Target, the SH3b domain-containing protein from Lactobacillus psittaci: MPRFDISVNEILKVTNKQGLKVYSSPNGDGKLTGQVLPYGSSWKVSRELNNGYLWLKVGTNQWIIGYENELNK

Starting antibody Fv (each chain numbered sequentially; H: and L: mark its residues, and unprefixed residues are the target's): VH: EVQLVESGGGLVQPDGSLRLSCAVSGYSVGYITFMNWIRQTPGKGLEWVASVIGSSTKFYNPSVKGRITISRDGSKNTFYLQMNSLRAEDTAVYYCAKPSYRSVDDGFAVWGQGTLVTVSS VL: DIQLTQSPSSLSASVGDRVTITCRASKSVSDSYGNFLNWYQQKPGRAPKLLIYAASNLQSGVPSRFSGSGSGTDFTLTISSLQPEDFATYYCQQEYDPPYTFGQGTKVEIK

A model of the two together, with the target as the first chain:
């Protein structure tokens, strides 16, 4: 997948039955916030960033790893 | 079992148009589903054509820029390749392919069987 | 564009032989996130089959006689003991920078 960093207006439905772990930043210093996006919930995505991992921004300091929404369906 | 099935290939005249479909079964297409089109000819081998993720994030080989559009219809669990202004060099078997997402996955683990496009003079 | 050159273009081998195929990239396909180099097997009339992803990870269902190594610009696919079903064409492919590109292929034939 190509490297990119773009603003978007998309809706992510959580399809991972274990939910999606939320990170504070897409960078190497990002940490798990303790928030988990629940299975079946829907979230606005404002930014898509591929820096080696595909990151989706769902809020201020709230990022998820995109490929995890393709797991545990 | 996840399966990809291409359709819509056939014989087309130069400067003509054709829409290929990639139907997905055994897997619910989502926002992050990364779909790819690859074509193959005896002369050029395997050539990446286009990719899509989400509704608006699309990538094209410069060799097809401006003539080819990739798209998704999530309600039909299907991806499309719209091909316009077709040329003899576009004659190929066209595959759709996707990663399996079992890890931080960079390979195309799932392929369709292909659909033949022939651009005749 | 990143060109991938495979060596050799073809080879003849016997069942049981160790086979080594190389792929050289015109620019690095590696960074701090990994090695963006994959290997596929293709038999006539069939779609490519993923063998190795990210240079060295064995795809599920692929026999352990297949292995991959390398980083940067130099990569190797190894078949430790060639089997009758391994006579095919092998391709490397980079996913580091678009346009994504494939090597020209290496045909492995029965001696």
């Amino acid at each position: 997948m190509p490297r990119f960093d773009i603003s978007v207006n998309e809706i992510l439905k959580v399809t991972n039955k274990q939910g999606l772990k939320v990170y504070s930043s897409p960078n190497g210093d990002g940490k798990l916030t303790g928030q988990v996006l629940p299975y079946g919930s829907s979230w606005k995505v404002s930014r898509e960033l591929n820096n080696g991992y595909l990151w989706l921004k769902v809020g201020t300091n709230q990022w998820i790893i995109g490929y995890e929404n393709e797991l545990n369906k | 079992e996840v399966q990809l099935v291409e359709s819509g290939g056939g014989l087309v005249q130069p400067d003509g148009s054709l829409r290929l479909s990639c139907a997905v079964s055994g897997y619910s297409v989502g926002y992050i589903t990364f779909m790819n089109w690859i074509r193959q000819t005896p002369g050029k081998g395997l050539e990446w054509v286009a990719s899509v993720i989400g509704s608006s994030t699309k990538f094209y080989n410069p060799s097809v820029k401006g003539r080819i559009t990739i798209s998704r219809d999530g309600s039909k669990n299907t991806f499309y390749l719209q091909m316009n202004s077709l040329r003899a060099e576009d004659t190929a078997v066209y595959y759709c392919a996707k990663p399996s997402y079992r890890s931080v996955d960079d390979g195309f683990a799932v392929w369709g069987q292909g659909t033949l496009v022939t651009v005749s003079s | 564009d990143i060109q991938l050159t495979q060596s050799p273009s073809s080879l003849s081998a016997s069942v049981g032989d160790r086979v080594t195929i190389t792929c050289r990239a015109s620019k690095s396909v590696s960074d701090s996130y990994g090695n963006f180099l994959n290997w596929y097997q293709q038999k006539p009339g069939r779609a490519p089959k993923l063998l190795i992803y990210a240079a060295s990870n064995l795809q599920s269902g692929v026999p352990s006689r297949f292995s991959g190594s390398g980083s940067g610009t130099d990569f190797t696919l190894t078949i430790s003991s060639l089997q009758p079903e391994d006579f095919a064409t092998y391709y490397c492919q980079q996913e580091y920078d678009p346009p994504y590109t494939f090597g020209q292929g290496t045909k492995v034939e029965i001696k």

None of these antibodies was made or assayed, so all structures and binding effects are computed predictions.

## Variant 1

The predicted interface of H:Phe34Tyr + H:Ser103Asn was worse than that of the starting design. H:Phe34 in CDR-H1 had rested against the target's N-terminal Met1, whereas tyrosine found no stable contact, and L:Tyr100 lost its hydrogen bond to the Met1 backbone. In CDR-H3, position 103 merely went from grazing Tyr67 to grazing Gly52 and Tyr53. The added hydroxyl may have crowded Met1, although neither replacement was tried alone.

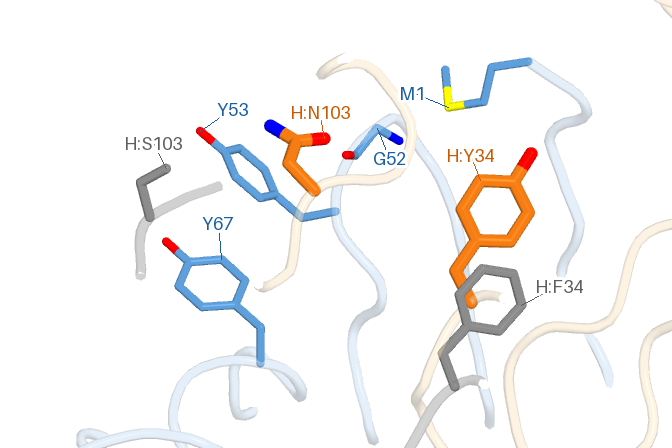
H:Phe34Tyr + H:Ser103Asn near Met1, Gly52, Tyr53 and Tyr67, with old side chains gray, new ones orange and target residues blue. Here and below, any dashes link polar atoms that lie close in one sampled model; the text follows the consensus of the predictions, so the two can differ.

## Variant 2

Swapping in H:Gly30Leu + H:Thr57Asp + L:Phe36Gln was predicted to make a much weaker binder, with no reliable binding mode. H:Gly30 and L:Phe36 had only brushed Lys73 and Arg3, respectively, but H:Thr57 in CDR-H2 had lain against Phe4 and Ile6 and hydrogen-bonded to Glu48. Aspartate would put a negative charge beside two hydrophobic residues and another carboxylate, making it a plausible, unproven culprit.

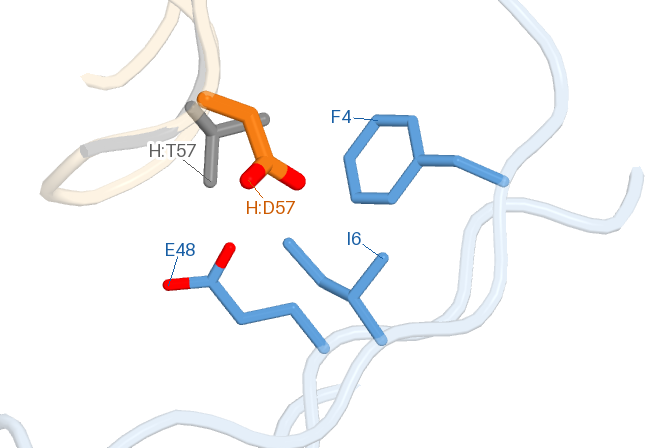
H:Thr57Asp laid onto the earlier design's pose, with Phe4, Ile6 and Glu48.

## Variant 3

In the H:Thr33Ser + H:Ser55Thr variant, the modelled interaction was weakened. H:Thr33 had hydrogen-bonded to Glu70 in the target's short helix, and serine held no lasting contact, perhaps because it is less constrained without the methyl group. Position 55 traded a hydrogen bond to Glu10 for packing on Glu10 and Glu48 plus two hydrogen bonds to Glu48. Other contacts shifted too, with H:Tyr27 losing its bond to Glu70. Losing both bonds to that glutamate may have outweighed the gains.

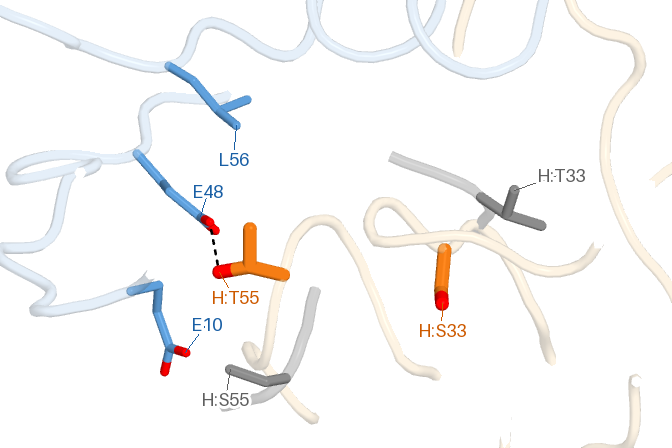
H:Thr33Ser + H:Ser55Thr near Glu10, Glu48 and Leu56, with the old binder laid onto the new pose.

## Variant 4

The H:Ile32His interface was predicted to be better than the starting one. Isoleucine in CDR-H1 had packed against Leu54, Leu56, Gly66 and Glu70. Histidine gave up the leucines, hydrogen-bonded to the Gly66 backbone and packed against Gly66 and Asn69. A ring that can both pack and hydrogen-bond seems to suit this polar helix.

Elsewhere, H:Lys98 gained a salt bridge with Glu70, H:Ser103 bonded to the Gly52 backbone and H:Ser28 reached Thr15, while a few contacts disappeared, including the H:Tyr27 bond to Glu70. This variant became the current lead.

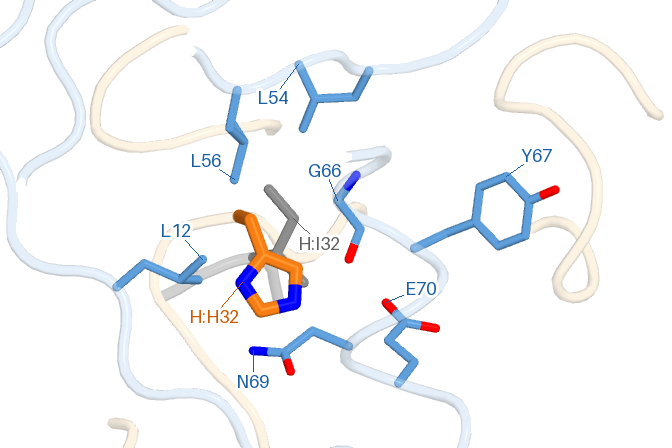
H:Ile32His among Leu54, Leu56, Gly66, Asn69 and Glu70.

## Variant 5

Introducing H:Ile53Val + H:Arg102Tyr + L:Tyr100Ile was expected to leave a far weaker binder, and no convincing complex emerged. In the current lead, H:Ile53 in CDR-H2 sat against Met1, Phe4 and Leu54, the H:Arg102 backbone bonded to Tyr67, and L:Tyr100 both packed on Met1 and bonded to its backbone. Valine would reach less of that hydrophobic cluster, and isoleucine lacks tyrosine's hydroxyl. Two supports for Met1 may therefore have failed together, though the three effects could not be separated.

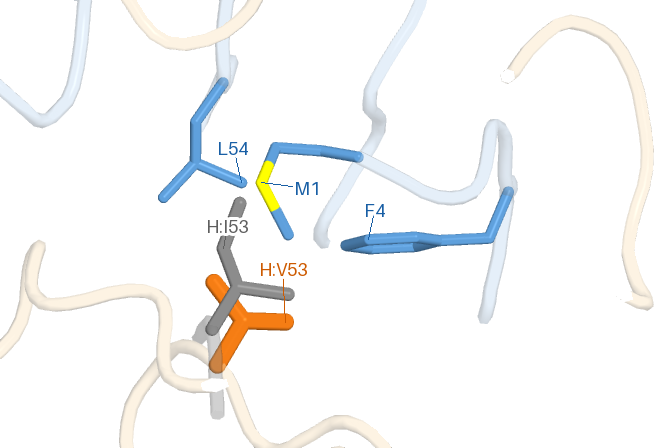
H:Ile53Val beside Met1, Phe4 and Leu54.

## Variant 6

With H:Val104Met, the computed interaction was greatly weakened. Valine in CDR-H3 had packed against Met1 and Gly52, with a backbone-to-backbone hydrogen bond to Gly52. Methionine kept that bond and touched Met1, Asn50, Tyr53 and Leu54. H:His32 gained a bond to Glu70, but the H:Lys98 salt bridge and the H:Ser28 contact with Thr15 vanished. The longer side chain may have shifted the fit across the interface despite touching more residues itself.

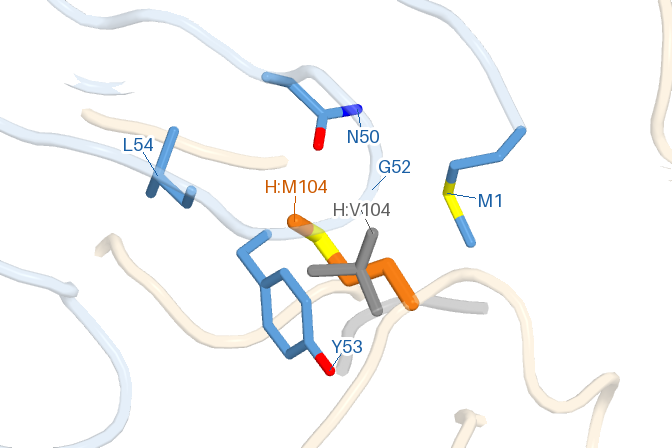
H:Val104Met with Met1, Asn50, Gly52, Tyr53 and Leu54.

## Variant 7

The modelled interface of H:His32Ile + H:Phe34Asn + L:Pro98Ser fell below that of the current lead. The restored isoleucine only skimmed Glu70, without histidine's hold on Gly66 and Asn69. H:Asn34 lost the Met1 contact, and L:Ser98 in CDR-L3 lost proline's contact with Pro2. The result agreed with the earlier preference for histidine, but putting small polar residues in place of two nonpolar rings could also have contributed.

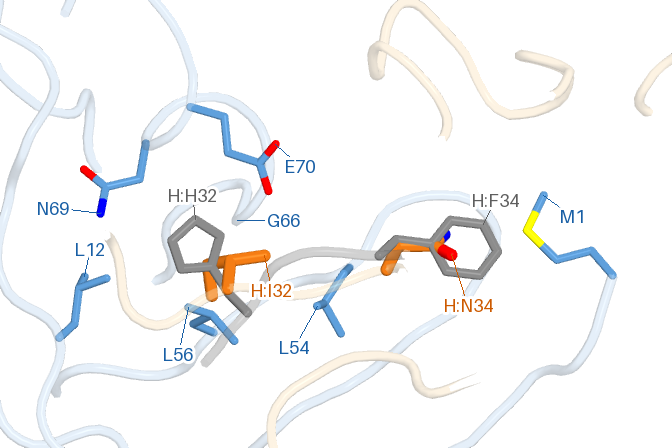
H:His32Ile + H:Phe34Asn with Met1, Gly66, Asn69 and Glu70.

## Variant 8

Swapping in H:Tyr27Val was predicted to give about an equally good binder. Both residues packed against Glu70 from CDR-H1. Tyrosine's hydrogen bond had already gone when H:His32 arrived, so a smaller hydrophobic side chain could apparently do the remaining job. The current lead kept its tyrosine.

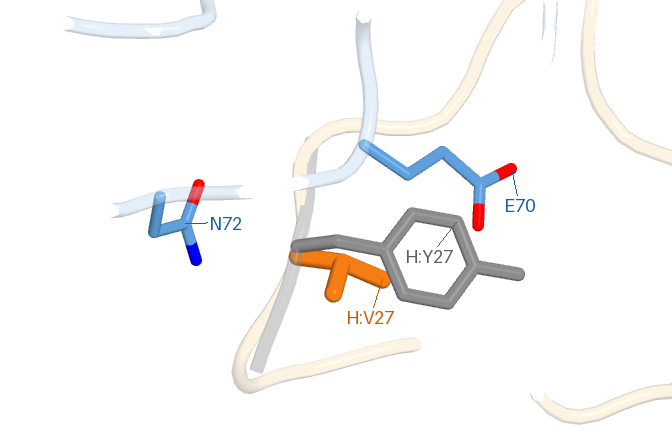
H:Tyr27Val near Glu70 and Asn72.

## Variant 9

In the H:Phe34Asn + H:Val104Met variant, the predicted interaction was weakened. Asparagine scarcely reached Met1, where phenylalanine had packed. Methionine lay against Asn50, Asn51 and Gly52, without valine's Met1 contact or backbone bond. H:Ser28 also left Thr15, and H:His32 left Asn69. The drop was smaller than with H:Val104Met alone, for reasons the contacts did not reveal.

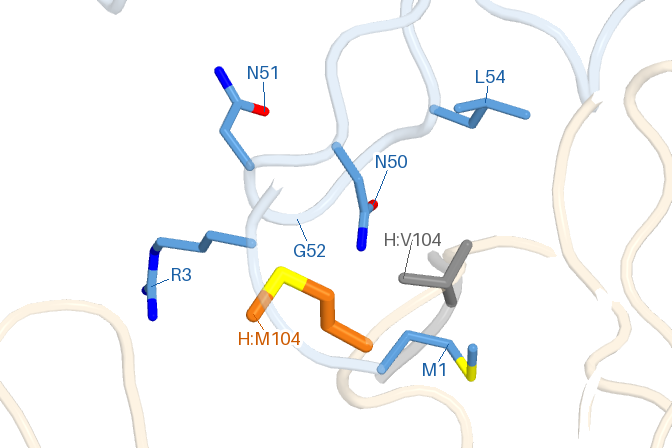
H:Val104Met near Met1, Asn50, Asn51 and Gly52.

## Variant 10

The computed interface of L:Pro98Ser alone was poorer than the current lead's. Proline had packed against Pro2, which serine hardly touched, and new Tyr67 contacts from H:Phe34 and H:Val104 did not compensate. Proline's ring probably supplied both a nonpolar surface and a stiffer CDR-L3. This replacement could thus explain part of the loss in variant 7.

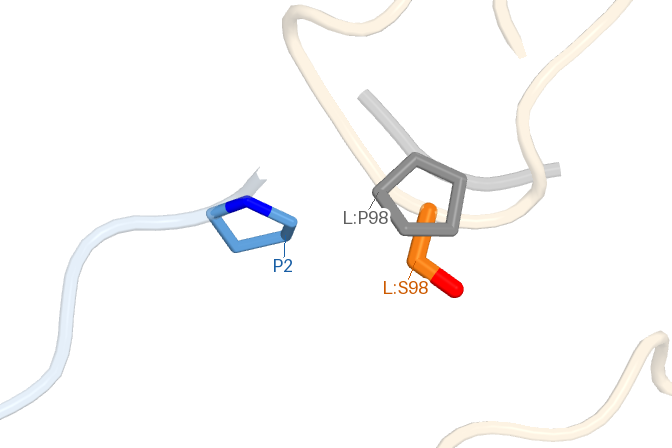
L:Pro98Ser next to Pro2.

## Variant 11

Introducing H:Tyr101Thr + L:Tyr96Met was predicted to make a stronger binder. H:Tyr101 in CDR-H3 had packed against Tyr67 and Leu71, while threonine only grazed Tyr67. Light-chain position 96 barely reached Met1 either way, and H:Ser103 lost its bond to Gly52. These contacts did not explain the gain, and neither replacement could be credited alone. Both were carried forward in the current lead.

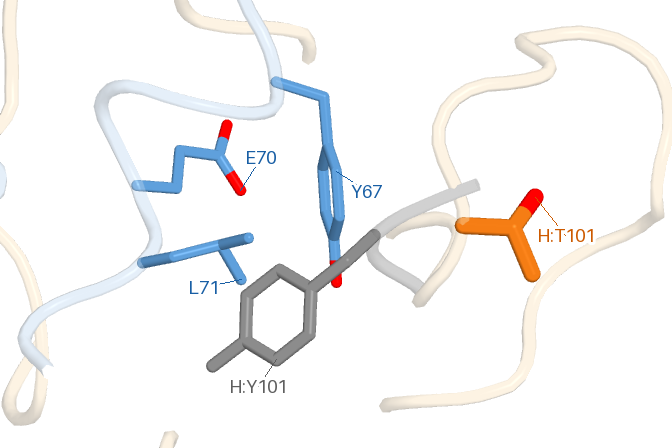
H:Tyr101Thr with Tyr67, Glu70 and Leu71.

## Variant 12

With H:Phe59Lys, the modelled interaction was severely weakened, leaving no dependable pose. The CDR-H2 phenylalanine had covered Met1 and Pro2. Lysine offers no flat hydrophobic face and would bring a positive charge close to the target's N-terminus and Arg3. As a lone replacement, it was good evidence that this patch favored a nonpolar partner.

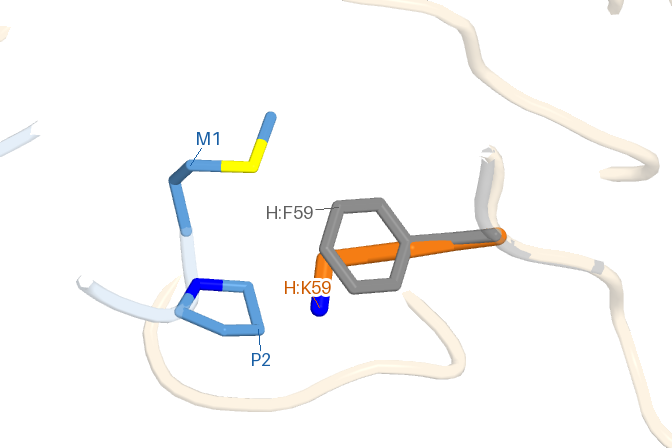
H:Phe59Lys laid onto the earlier design's pose, with Met1 and Pro2.

## Variant 13

The predicted interface of H:Val104Asn was far worse than that of the current lead. Asparagine retained the Met1 contact and the backbone bond to Gly52, but stopped packing on Gly52. H:Phe34 and L:Tyr100 gained Pro2, while CDR-H1 lost contacts with Glu10, Thr15 and Asn69. Since both a longer hydrophobic residue and a polar one fared badly, valine's compact, branched shape probably mattered, perhaps by setting how the loop sat.

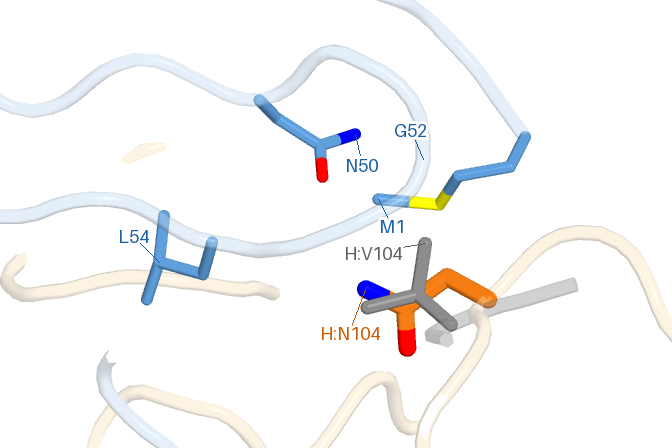
H:Val104Asn with Met1, Asn50, Gly52 and Leu54.

## Variant 14

Swapping in H:Ser55Val was expected to give a much weaker binder, and no credible binding mode was found. In the current lead, this CDR-H2 serine packed against Glu10 and bonded to Glu48 through both backbone and side chain. Valine would remove the hydroxyl and push a branched hydrocarbon toward two carboxylates. Threonine had bonded to Glu48 in variant 3, a milder loss, which also suggested that the hydroxyl mattered.

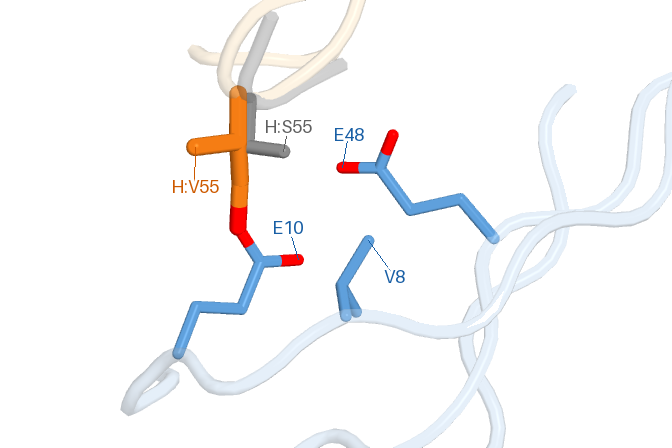
H:Ser55Val near Val8, Glu10 and Glu48.

## Variant 15

In the H:Thr57Leu + H:Arg102Asn variant, the computed interaction was sharply weakened, with no trustworthy complex. H:Thr57 had touched Phe4. H:Arg102 in CDR-H3 by now packed along Tyr53, Ile65 and Tyr67, hydrogen-bonded to Tyr23 and formed a salt bridge with Glu68. Asparagine lacks both the reach and the charge for that role, although the bulkier leucine at 57 may also have interfered.

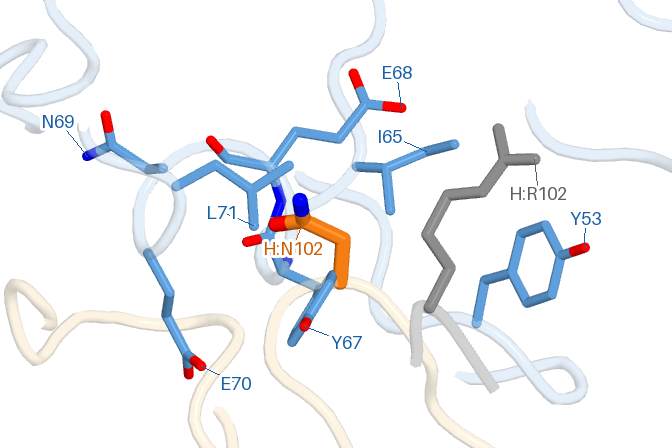
H:Arg102Asn laid onto the earlier design's pose, with Tyr53, Ile65, Tyr67 and Glu68.

## Variant 16

The modelled interface of H:Tyr27Leu + H:Tyr31Phe + H:Arg102Lys was better than the current lead's. H:Leu27 kept the packing on Glu70. H:Tyr31 had contacted only Glu10, whereas phenylalanine settled against Glu10, Ile11, Leu12, Val45 and Leu56, plausibly because a ring without a hydroxyl is easier to bury on these largely hydrophobic strands. H:Lys102 still lay along Tyr53, Ile65 and Tyr67, but lacked arginine's links to Tyr23 and Glu68.

H:Ser28 also gained hydrogen bonds to the Glu70 backbone and Asn72, and H:Thr33 added packing on Glu70. Phenylalanine was an appealing explanation, but it was never isolated. All three replacements were kept.

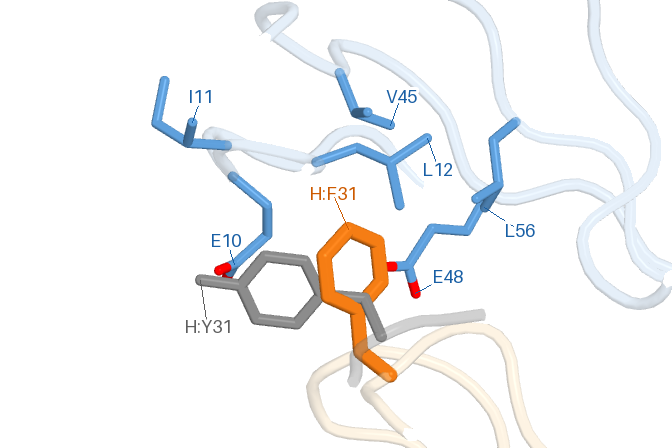
H:Tyr31Phe among Glu10, Ile11, Leu12, Val45 and Leu56.

## The resulting design

Variant 16 was the best overall, with a confidently modelled interface and predicted binding far better than at the start. It carried H:Tyr27Leu + H:Tyr31Phe + H:Ile32His + H:Tyr101Thr + H:Arg102Lys + L:Tyr96Met.

Final sequence: VH: EVQLVESGGGLVQPDGSLRLSCAVSGLSVGFHTFMNWIRQTPGKGLEWVASVIGSSTKFYNPSVKGRITISRDGSKNTFYLQMNSLRAEDTAVYYCAKPSTKSVDDGFAVWGQGTLVTVSS VL: DIQLTQSPSSLSASVGDRVTITCRASKSVSDSYGNFLNWYQQKPGRAPKLLIYAASNLQSGVPSRFSGSGSGTDFTLTISSLQPEDFATYYCQQEMDPPYTFGQGTKVEIK

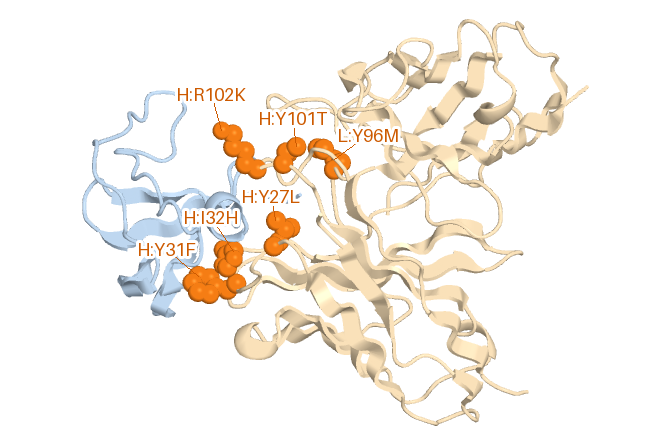
The whole final complex, with the target pale blue, the binder pale orange and side chains that differ from the start as orange spheres.

## What the target wants from a binder

The predictions favored nonpolar cover for the N-terminal Met1, Pro2 and Phe4, supplied by H:Phe34, H:Ile53, H:Phe59, H:Val104 and L:Pro98, with H:Asp105 pairing with Arg3. Single replacements made the clearest case for phenylalanine at H:59, proline at L:98 and compact valine at H:104.

At the helix, they favored H:His32 against Gly66 and Asn69, with H:Thr33 and H:Lys98 engaging Glu70. Near Glu10 and Glu48, the preference was a small hydroxyl residue, H:Ser55. With less certainty, they favored an aromatic without a hydroxyl at H:31 for the Leu12, Val45 and Leu56 patch, and a long, basic residue at H:102 along Tyr53, Ile65 and Tyr67. Neither H:27 nor H:101 appeared to need a large ring.

The models argued against charged or small polar residues over Met1 and Pro2, a longer or polar side chain at H:104, and removing the hydroxyl at H:55. Replacements at H:34 and H:57 also fared poorly, though only ever in combination. Extra contacts at one position were no guarantee of better predicted binding when the rest of the interface loosened.